# Editing a nanobody against a Burkholderia helix-turn-helix domain protein

The target was a helix-turn-helix domain protein from Burkholderia: MDCARGRFKPLLDHVRRNLGARHRVSDMAERACMSPRHFARAFQEETGLTPAKAVEKLRVEAARAALESGASSLQRVANECGFGDAENMRRSFVRLLDVPPSLLRAR

The starting nanobody, numbered sequentially along its chain, was: EVQLVESGGGVVQPGGSLRLSCAASGFTVSDHPMYWYRQAAGIERELIASINPDGNKWYVDSVKGRFTISRDNSENTMYLQMNSLRAEDTGLYYCASDVFDDGSDDFGPTFYWGQGTLVTVSS

In silico complex, binder last:
Amino acid sequence: MDCARGRFKPLLDHVRRNLGARHRVSDMAERACMSPRHFARAFQEETGLTPAKAVEKLRVEAARAALESGASSLQRVANECGFGDAENMRRSFVRLLDVPPSLLRAR
Amino acid sequence: EVQLVESGGGVVQPGGSLRLSCAASGFTVSDHPMYWYRQAAGIERELIASINPDGNKWYVDSVKGRFTISRDNSENTMYLQMNSLRAEDTGLYYCASDVFDDGSDDFGPTFYWGQGTLVTVSS
Repeated sequence: MDCARGRFKPLLDHVRRNLGARHRVSDMAERACMSPRHFARAFQEETGLTPAKAVEKLRVEAARAALESGASSLQRVANECGFGDAENMRRSFVRLLDVPPSLLRAR
Repeated sequence: EVQLVESGGGVVQPGGSLRLSCAASGFTVSDHPMYWYRQAAGIERELIASINPDGNKWYVDSVKGRFTISRDNSENTMYLQMNSLRAEDTGLYYCASDVFDDGSDDFGPTFYWGQGTLVTVSS
């Protein structure tokens, strides 16, 4: 019952603290006390996003903050935020923010 | 299995137009983000246009206003309409997609490329 109330905030807080880590749907479901199928459906109903897209959104938010707050290589930010490489990060930025990451660091 | 096949490249004069096609199989184009990349000789591939499932489009500044990305869901095909072509638009054009599999236990999408179609803008 308590897992059904506020059930995704602790999970999302965990993802925010561990952006570089692997976040399998099965592991996220376990943290939410649900089967993977029930988790994916309930997660989308409550957040409007699939689990994979929610993780991507959190990674983009963190990478944007890192780029805006200091000079860092695009590849390093991509690794630290869990994108793997800078081109993966670029596509995610274009999809979610309509701006490539290089523009956030342009002078 | 996922496949992307580009067509429509050719030789055109400056100021001319071409329409590129990207026929997709193994996924539905309207459900996944779709991209066009361009590669000039000696240069890394450049993302030039994208279309999201919700229809939101993005273009790099060098093509904005001249190129239009679109899709036809009944043909499962993405297009790039290229107008007012310039010599610097010469290159190989690739379609690509990030294909999300909601049933997978893996992270994020799998990224797929086509084989490319050549556009030559020459007087």

All structures and outcomes described here were computed predictions, and none was measured.

Candidate 1. Phe111Tyr, in the binder's CDR3 loop, was predicted to weaken binding greatly. Phe111 had rested against target Arg91, whereas the tyrosine variant could not be placed reliably on the target. Tyrosine differs only by a hydroxyl at the tip of the ring, so the site may have lacked either room or a hydrogen-bond partner for that group. The starting sequence remained the working design.

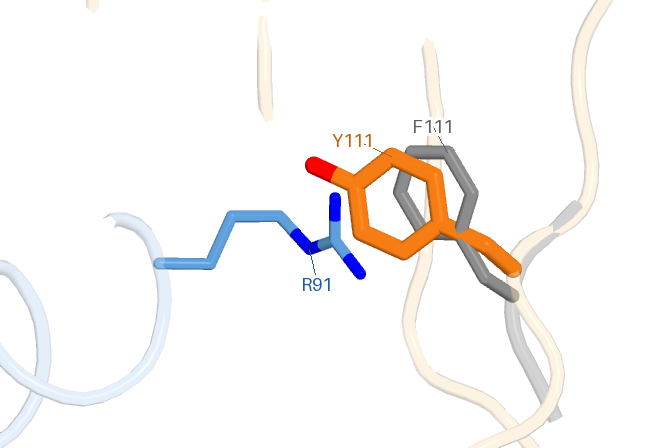
Phe111Tyr laid onto the earlier pose beside target Arg91, with the old side chain gray, the new one orange and the target's residue blue. Here and below, any dashes link polar atoms that lie close in one sampled model; the text follows the consensus of the predictions, so the two can differ.

Candidate 2. Following Asp105Glu in CDR3, the modelled complex was less stable, and the edit was dropped. Asp105 had lain against target Arg24 and made hydrogen bonds to target Ser26, including its backbone. Glu105 only grazed target Arg24, Val25 and Ser26. Since the charge was unchanged, the extra methylene probably carried the carboxylate out of position for those bonds.

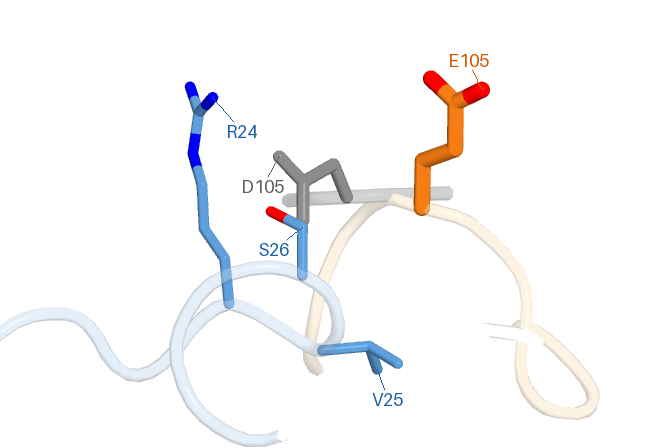
Asp105Glu with target Arg24, Val25 and Ser26.

Candidate 3. Asp98Glu and Phe107Leu, both in CDR3, appeared in the prediction to impair binding severely, and the pair was set aside. Binder Asp98 had formed salt bridges with target Arg91 and Arg95, while Phe107 had touched target Arg22 and His23. No trustworthy bound arrangement emerged. A longer acid might have fitted the two arginines poorly, but this candidate could not separate the edits.

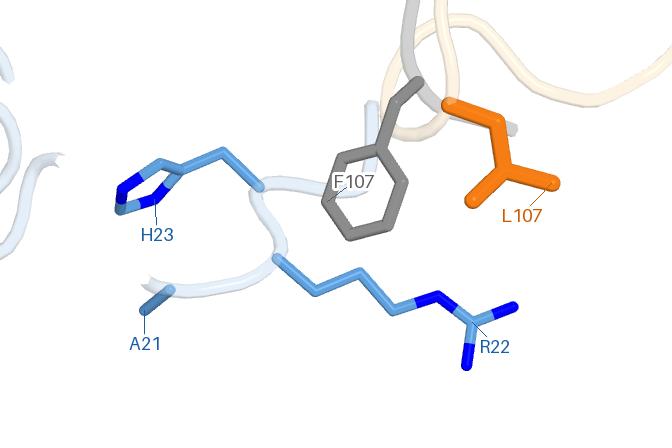
Phe107Leu laid onto the earlier pose, with target Ala21, Arg22 and His23.

Candidate 4. With Asp98Ile and Phe107Tyr introduced, predicted affinity fell sharply, and neither edit was kept. Isoleucine removed the charge that had paired with target Arg91 and Arg95, and tyrosine added a hydroxyl to the ring beside target Arg22 and His23. Lost salt bridges were a plausible cause, although the model was too uncertain to show new contacts.

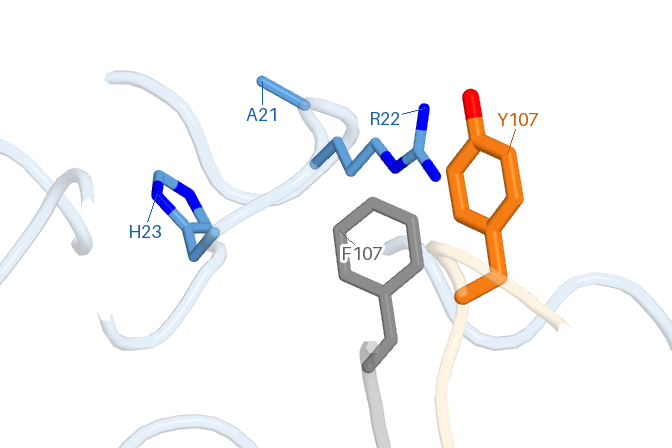
Phe107Tyr overlaid on the earlier pose near target Ala21, Arg22 and His23.

Candidate 5. With Tyr35Asn in CDR1 and Phe100Ile in CDR3, the binder was expected to bind far worse, so the working design stood. Tyr35 had leaned on target Arg91 and hydrogen-bonded to Arg95, while Phe100 had only brushed target Lys53, Glu56 and Arg95. The variant had no dependable placement. Asparagine may have been too short to serve both arginines, though a cost from Ile100 could not be excluded.

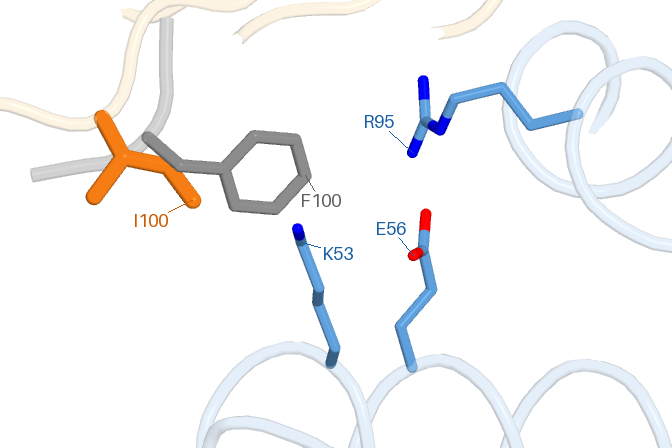
Phe100Ile laid onto the earlier pose, with target Lys53, Glu56 and Arg95.

Candidate 6. The prediction for Pro33Gln in CDR1 and Asp105Ser in CDR3 was much weaker binding, and both were discarded. Pro33 had sat against target Arg95, and Asp105 had engaged target Arg24 and Ser26. Glutamine gives up proline's backbone restraint, while serine is shorter than aspartate and uncharged. Either change could have mattered, and there was no reliable complex to tell them apart.

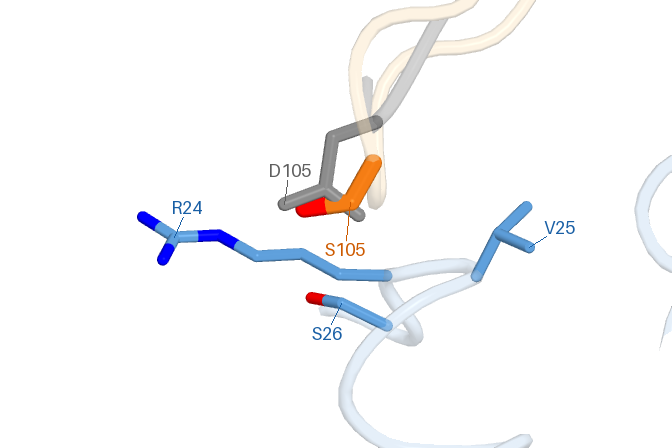
Asp105Ser overlaid on the earlier pose beside target Arg24, Val25 and Ser26.

Candidate 7. After Asn56Ser in CDR2 and Asp98Phe in CDR3, the computed complex was far less stable, and the pair was rejected. Both chains had an aspartate at position 98: the target's had hydrogen-bonded to binder Asn56, while the binder's had bridged target Arg91 and Arg95. Serine may have fallen short of the first contact, and phenylalanine cannot make salt bridges. The variant's position was too uncertain to test either explanation.

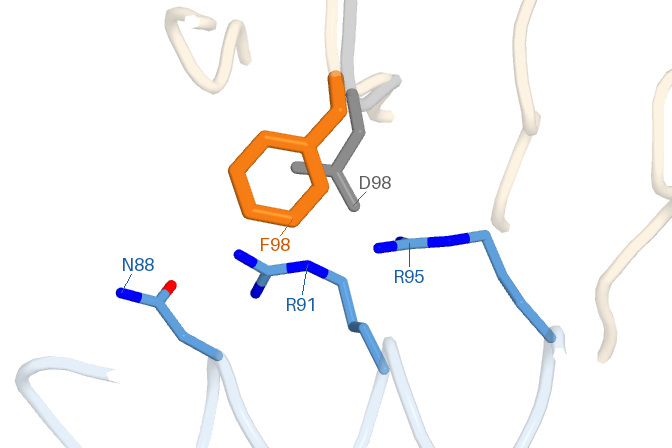
Binder Asp98Phe laid onto the earlier pose, with target Asn88, Arg91 and Arg95.

Candidate 8. Tyr35Asp, made alone in CDR1, appeared to impair predicted binding greatly and was not retained. The variant found no convincing seat on the target. An acid might seem a natural partner for target Arg91 and Arg95, but Tyr35 had offered the first a broad ring and the second a hydrogen bond. Shape and reach probably mattered more here than opposite charge.

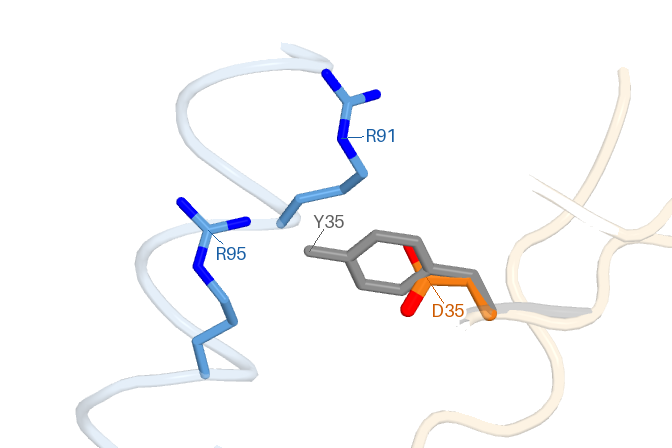
Tyr35Asp overlaid on the earlier pose near target Arg91 and Arg95.

Candidate 9. With Asn56Arg introduced in CDR2, predicted affinity rose. Asn56 had made a hydrogen bond to target Asp98. Arg56 formed a salt bridge with that residue and also hydrogen-bonded to the backbone of target Arg95. Its long, positive side chain apparently suited this acidic spot on an otherwise arginine-rich surface. This candidate became the working design.

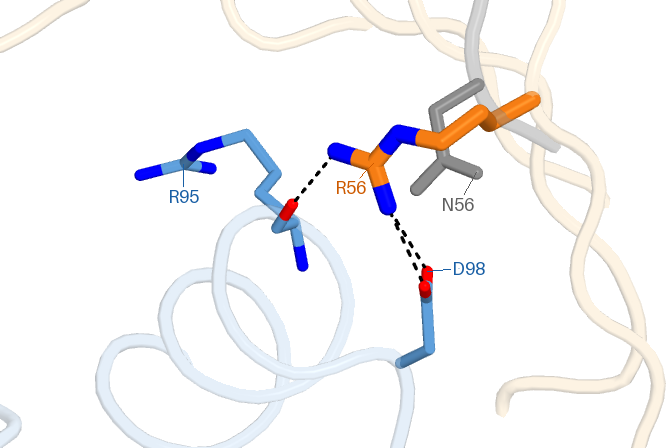
Asn56Arg with target Arg95 and Asp98.

Candidate 10. With Phe111Trp in CDR3, the nanobody was expected to bind much worse than the new working design, and the edit was dropped. Phe111 had contacted target Arg91, but the tryptophan variant gave no credible bound model. Taken with Phe111Tyr, this suggested that the position had little room for anything larger than phenylalanine.

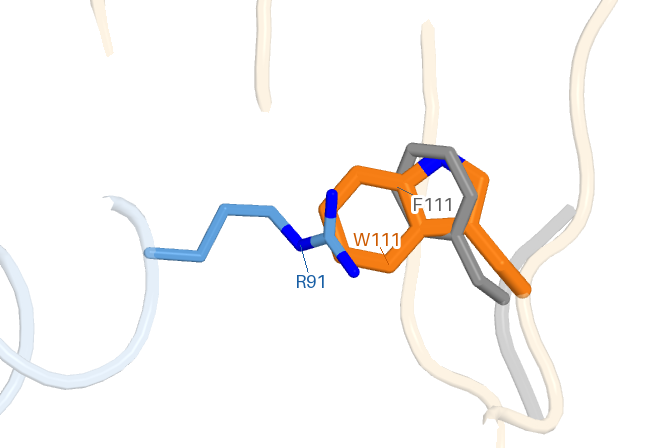
Phe111Trp laid onto the earlier pose beside target Arg91.

Candidate 11. Tyr35Arg in CDR1 and Ser50Pro in CDR2 were predicted to weaken binding greatly, and neither was carried forward. Tyr35 had engaged target Arg91 and Arg95, whereas Ser50 had scarcely reached target Val94. A new arginine could have been repelled by the target's own, and proline could have distorted the binder's backbone. Without a reliable placement, both remained conjectures.

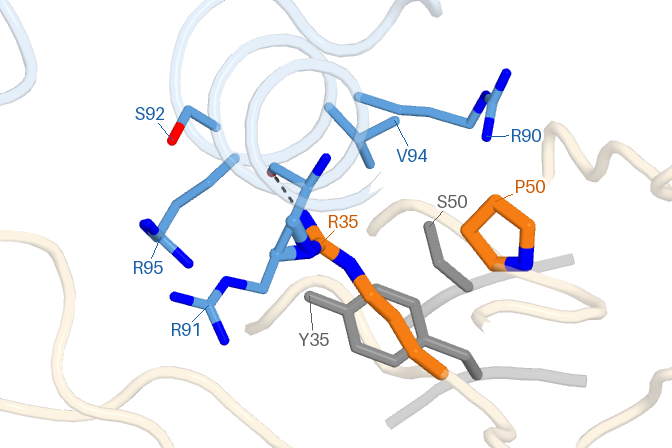
Tyr35Arg and Ser50Pro with target Arg90, Arg91, Ser92, Val94 and Arg95.

Candidate 12. Following Arg56Asn in CDR2 and Phe107Tyr in CDR3, the modelled complex was far less stable, so the working design stayed as it was. Asn56 lost the bonds to target Asp98 and Arg95 and held no consistent contact. In the working design, Phe107 had settled among target His23, Arg24, Val25, Met28, Pro51, Ala52 and Val55, but Tyr107 lay against target Arg22 instead. That largely nonpolar patch may have disfavored the hydroxyl, adding to the cost of undoing Arg56.

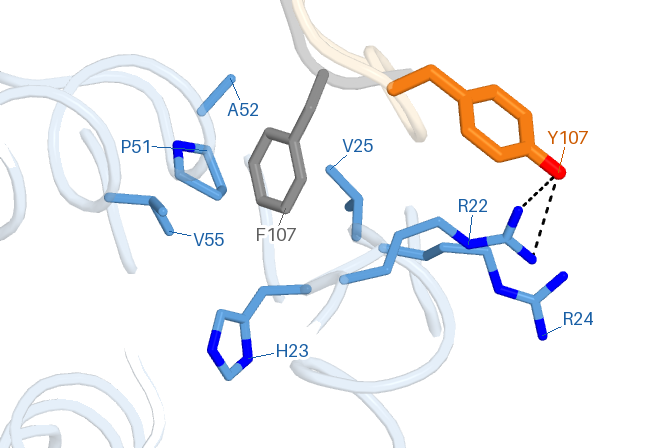
Phe107Tyr with target Arg22, His23, Arg24, Val25, Pro51, Ala52 and Val55.

Candidate 13. Trp58Ile in CDR2 and Asp98Glu in CDR3 appeared to impair computed binding severely, and both were set aside. Trp58 had covered target Val94, Asp98 and Pro100, a surface that isoleucine would struggle to span. Glutamate again lengthened the binder's acid facing target Arg91 and Arg95. The bound arrangement was uncertain, and the loss could not be assigned to either edit.

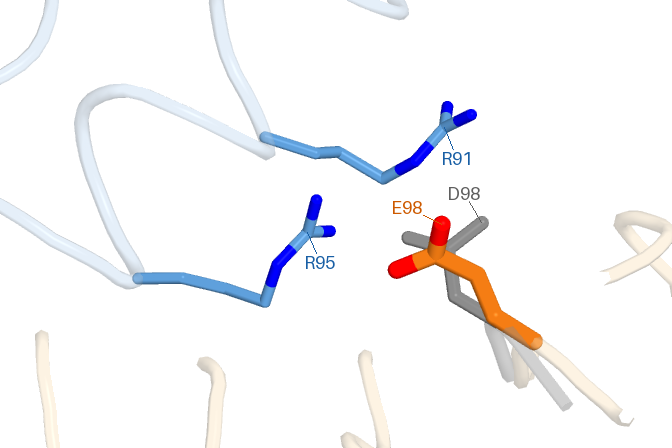
Binder Asp98Glu overlaid on the earlier pose beside target Arg91 and Arg95.

Candidate 14. With Ser50Lys and Asn52Asp introduced in CDR2, predicted affinity fell steeply, and the pair was discarded. Ser50 had skimmed target Val94, and Asn52 had hydrogen-bonded to the backbone of target Arg95. Lysine may have crowded the interface, while aspartate lacks the amide with which asparagine donates hydrogen bonds. No dependable complex was available to distinguish these effects.

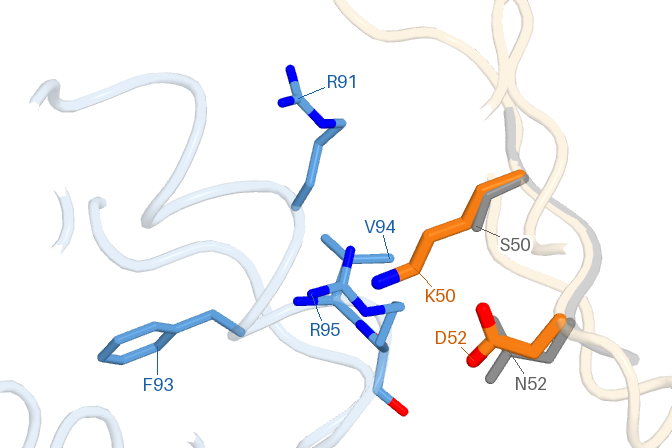
Asn52Asp and Ser50Lys laid onto the earlier pose, with target Arg91, Phe93, Val94 and Arg95.

Candidate 15. With Tyr35Gln in CDR1, the binder was expected to bind far worse, and tyrosine stayed. Glutamine can form hydrogen bonds, as Tyr35 had with target Arg95, but has no ring to lay against target Arg91. Like every other variant at this position, it could not be placed with confidence, which suggested a need for tyrosine's combination of flat surface and polar tip.

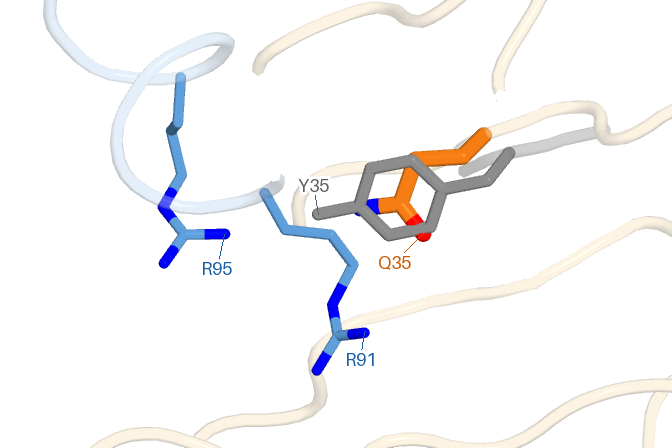
Tyr35Gln with target Arg91 and Arg95.

Candidate 16. Phe107Leu and Phe111Pro, both in CDR3, were predicted to strengthen binding, and they joined Arg56 in the working design. Leu107 kept the contacts with target His23, Arg24, Val25, Met28, Pro51, Ala52 and Val55, and added a hydrogen bond between its backbone and that of His23. Pro111 largely gave up phenylalanine's contact with target Arg91. Elsewhere, binder Tyr37, Leu47 and Phe100 picked up packing against target Arg91, Val94 and Glu56, respectively. The smaller side chains may have let the binder settle more closely, though neither could be credited alone. The result also made Asp98Glu the likelier cause of the loss in candidate 3.

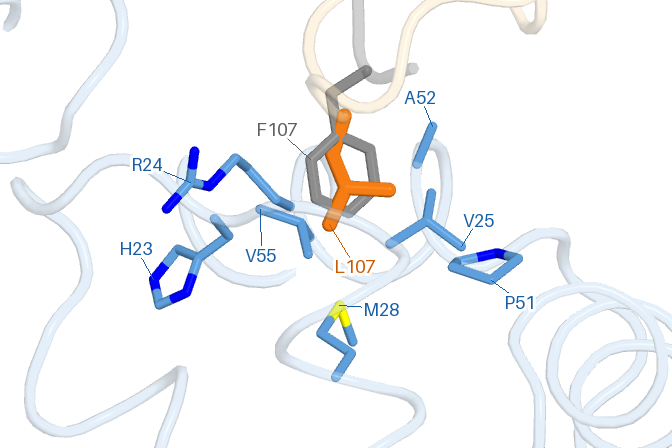
Phe107Leu with target His23, Arg24, Val25, Met28, Pro51, Ala52 and Val55.

Candidate 17. Following Asp105Ile and Pro109Met in CDR3, the modelled complex was much less stable, and neither edit was kept. Asp105 had hydrogen-bonded to target Val25 and Ser26, and Pro109 had lightly touched target Arg95. The binder shifted, with Ile105 lying against target His23, Val25, Pro51, Ala52 and Val55, and Met109 meeting target Phe83 and making a backbone hydrogen bond to target Asn88. Binder Asp106 gained a bond to the target's His23 backbone, and Pro111 closed on target Arg91. However, Leu107 lost its hold on His23, and Phe100 left target Glu56. The new contacts apparently did not repay the lost ones.

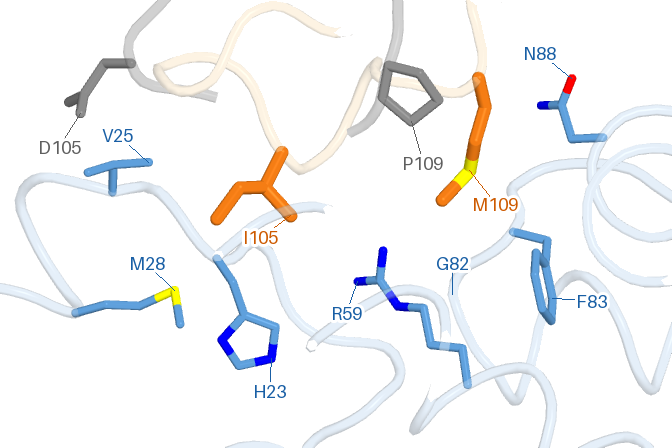
Asp105Ile and Pro109Met, with the old binder laid onto the new pose, near target His23, Val25, Met28, Arg59, Gly82, Phe83 and Asn88.

The best design overall was candidate 16, carrying Asn56Arg, Phe107Leu and Phe111Pro. It was predicted to bind far better than the start, with moderate confidence in its modelled interface.

Its sequence was: EVQLVESGGGVVQPGGSLRLSCAASGFTVSDHPMYWYRQAAGIERELIASINPDGRKWYVDSVKGRFTISRDNSENTMYLQMNSLRAEDTGLYYCASDVFDDGSDDLGPTPYWGQGTLVTVSS

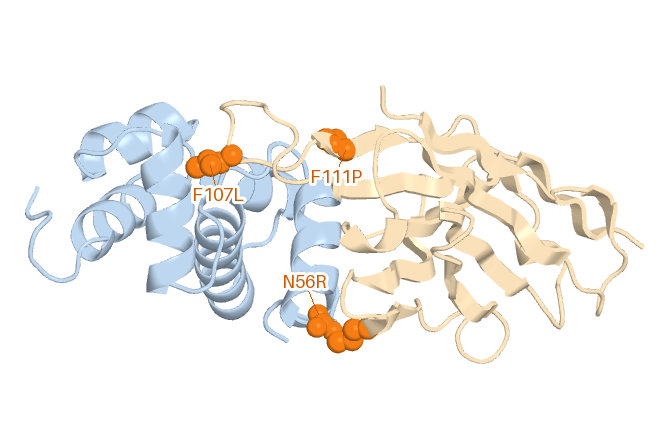
The whole final complex, with the target pale blue, the binder pale orange and the side chains that differ from the start as orange spheres.

The predictions favored a binder that surrounded target Arg91 and Arg95 with a short acid at binder position 98 and a tyrosine at 35. Binder Pro33, Asn52 and Phe100 also met Arg95, and framework Tyr37 bonded to target Glu87 and Arg91, though none of these was tested alone. Nearby, a long positive side chain at 56 suited target Asp98, while the binder's broad Trp58 and framework Leu47 covered target Val94.

At a second patch, the predictions favored aspartate at binder position 105 for hydrogen bonds to target Val25 and Ser26. They also favored a nonpolar residue at 107 against target Val25, Met28, Pro51, Ala52 and Val55, with leucine doing best when accompanied by proline at 111. They argued against rings larger than phenylalanine at 111, lengthening Asp105 and replacing Tyr35. On the weaker evidence of paired edits, they also discouraged tyrosine at 107, removing the acid at 105 and changing binder Asp98, even to a residue of the same charge.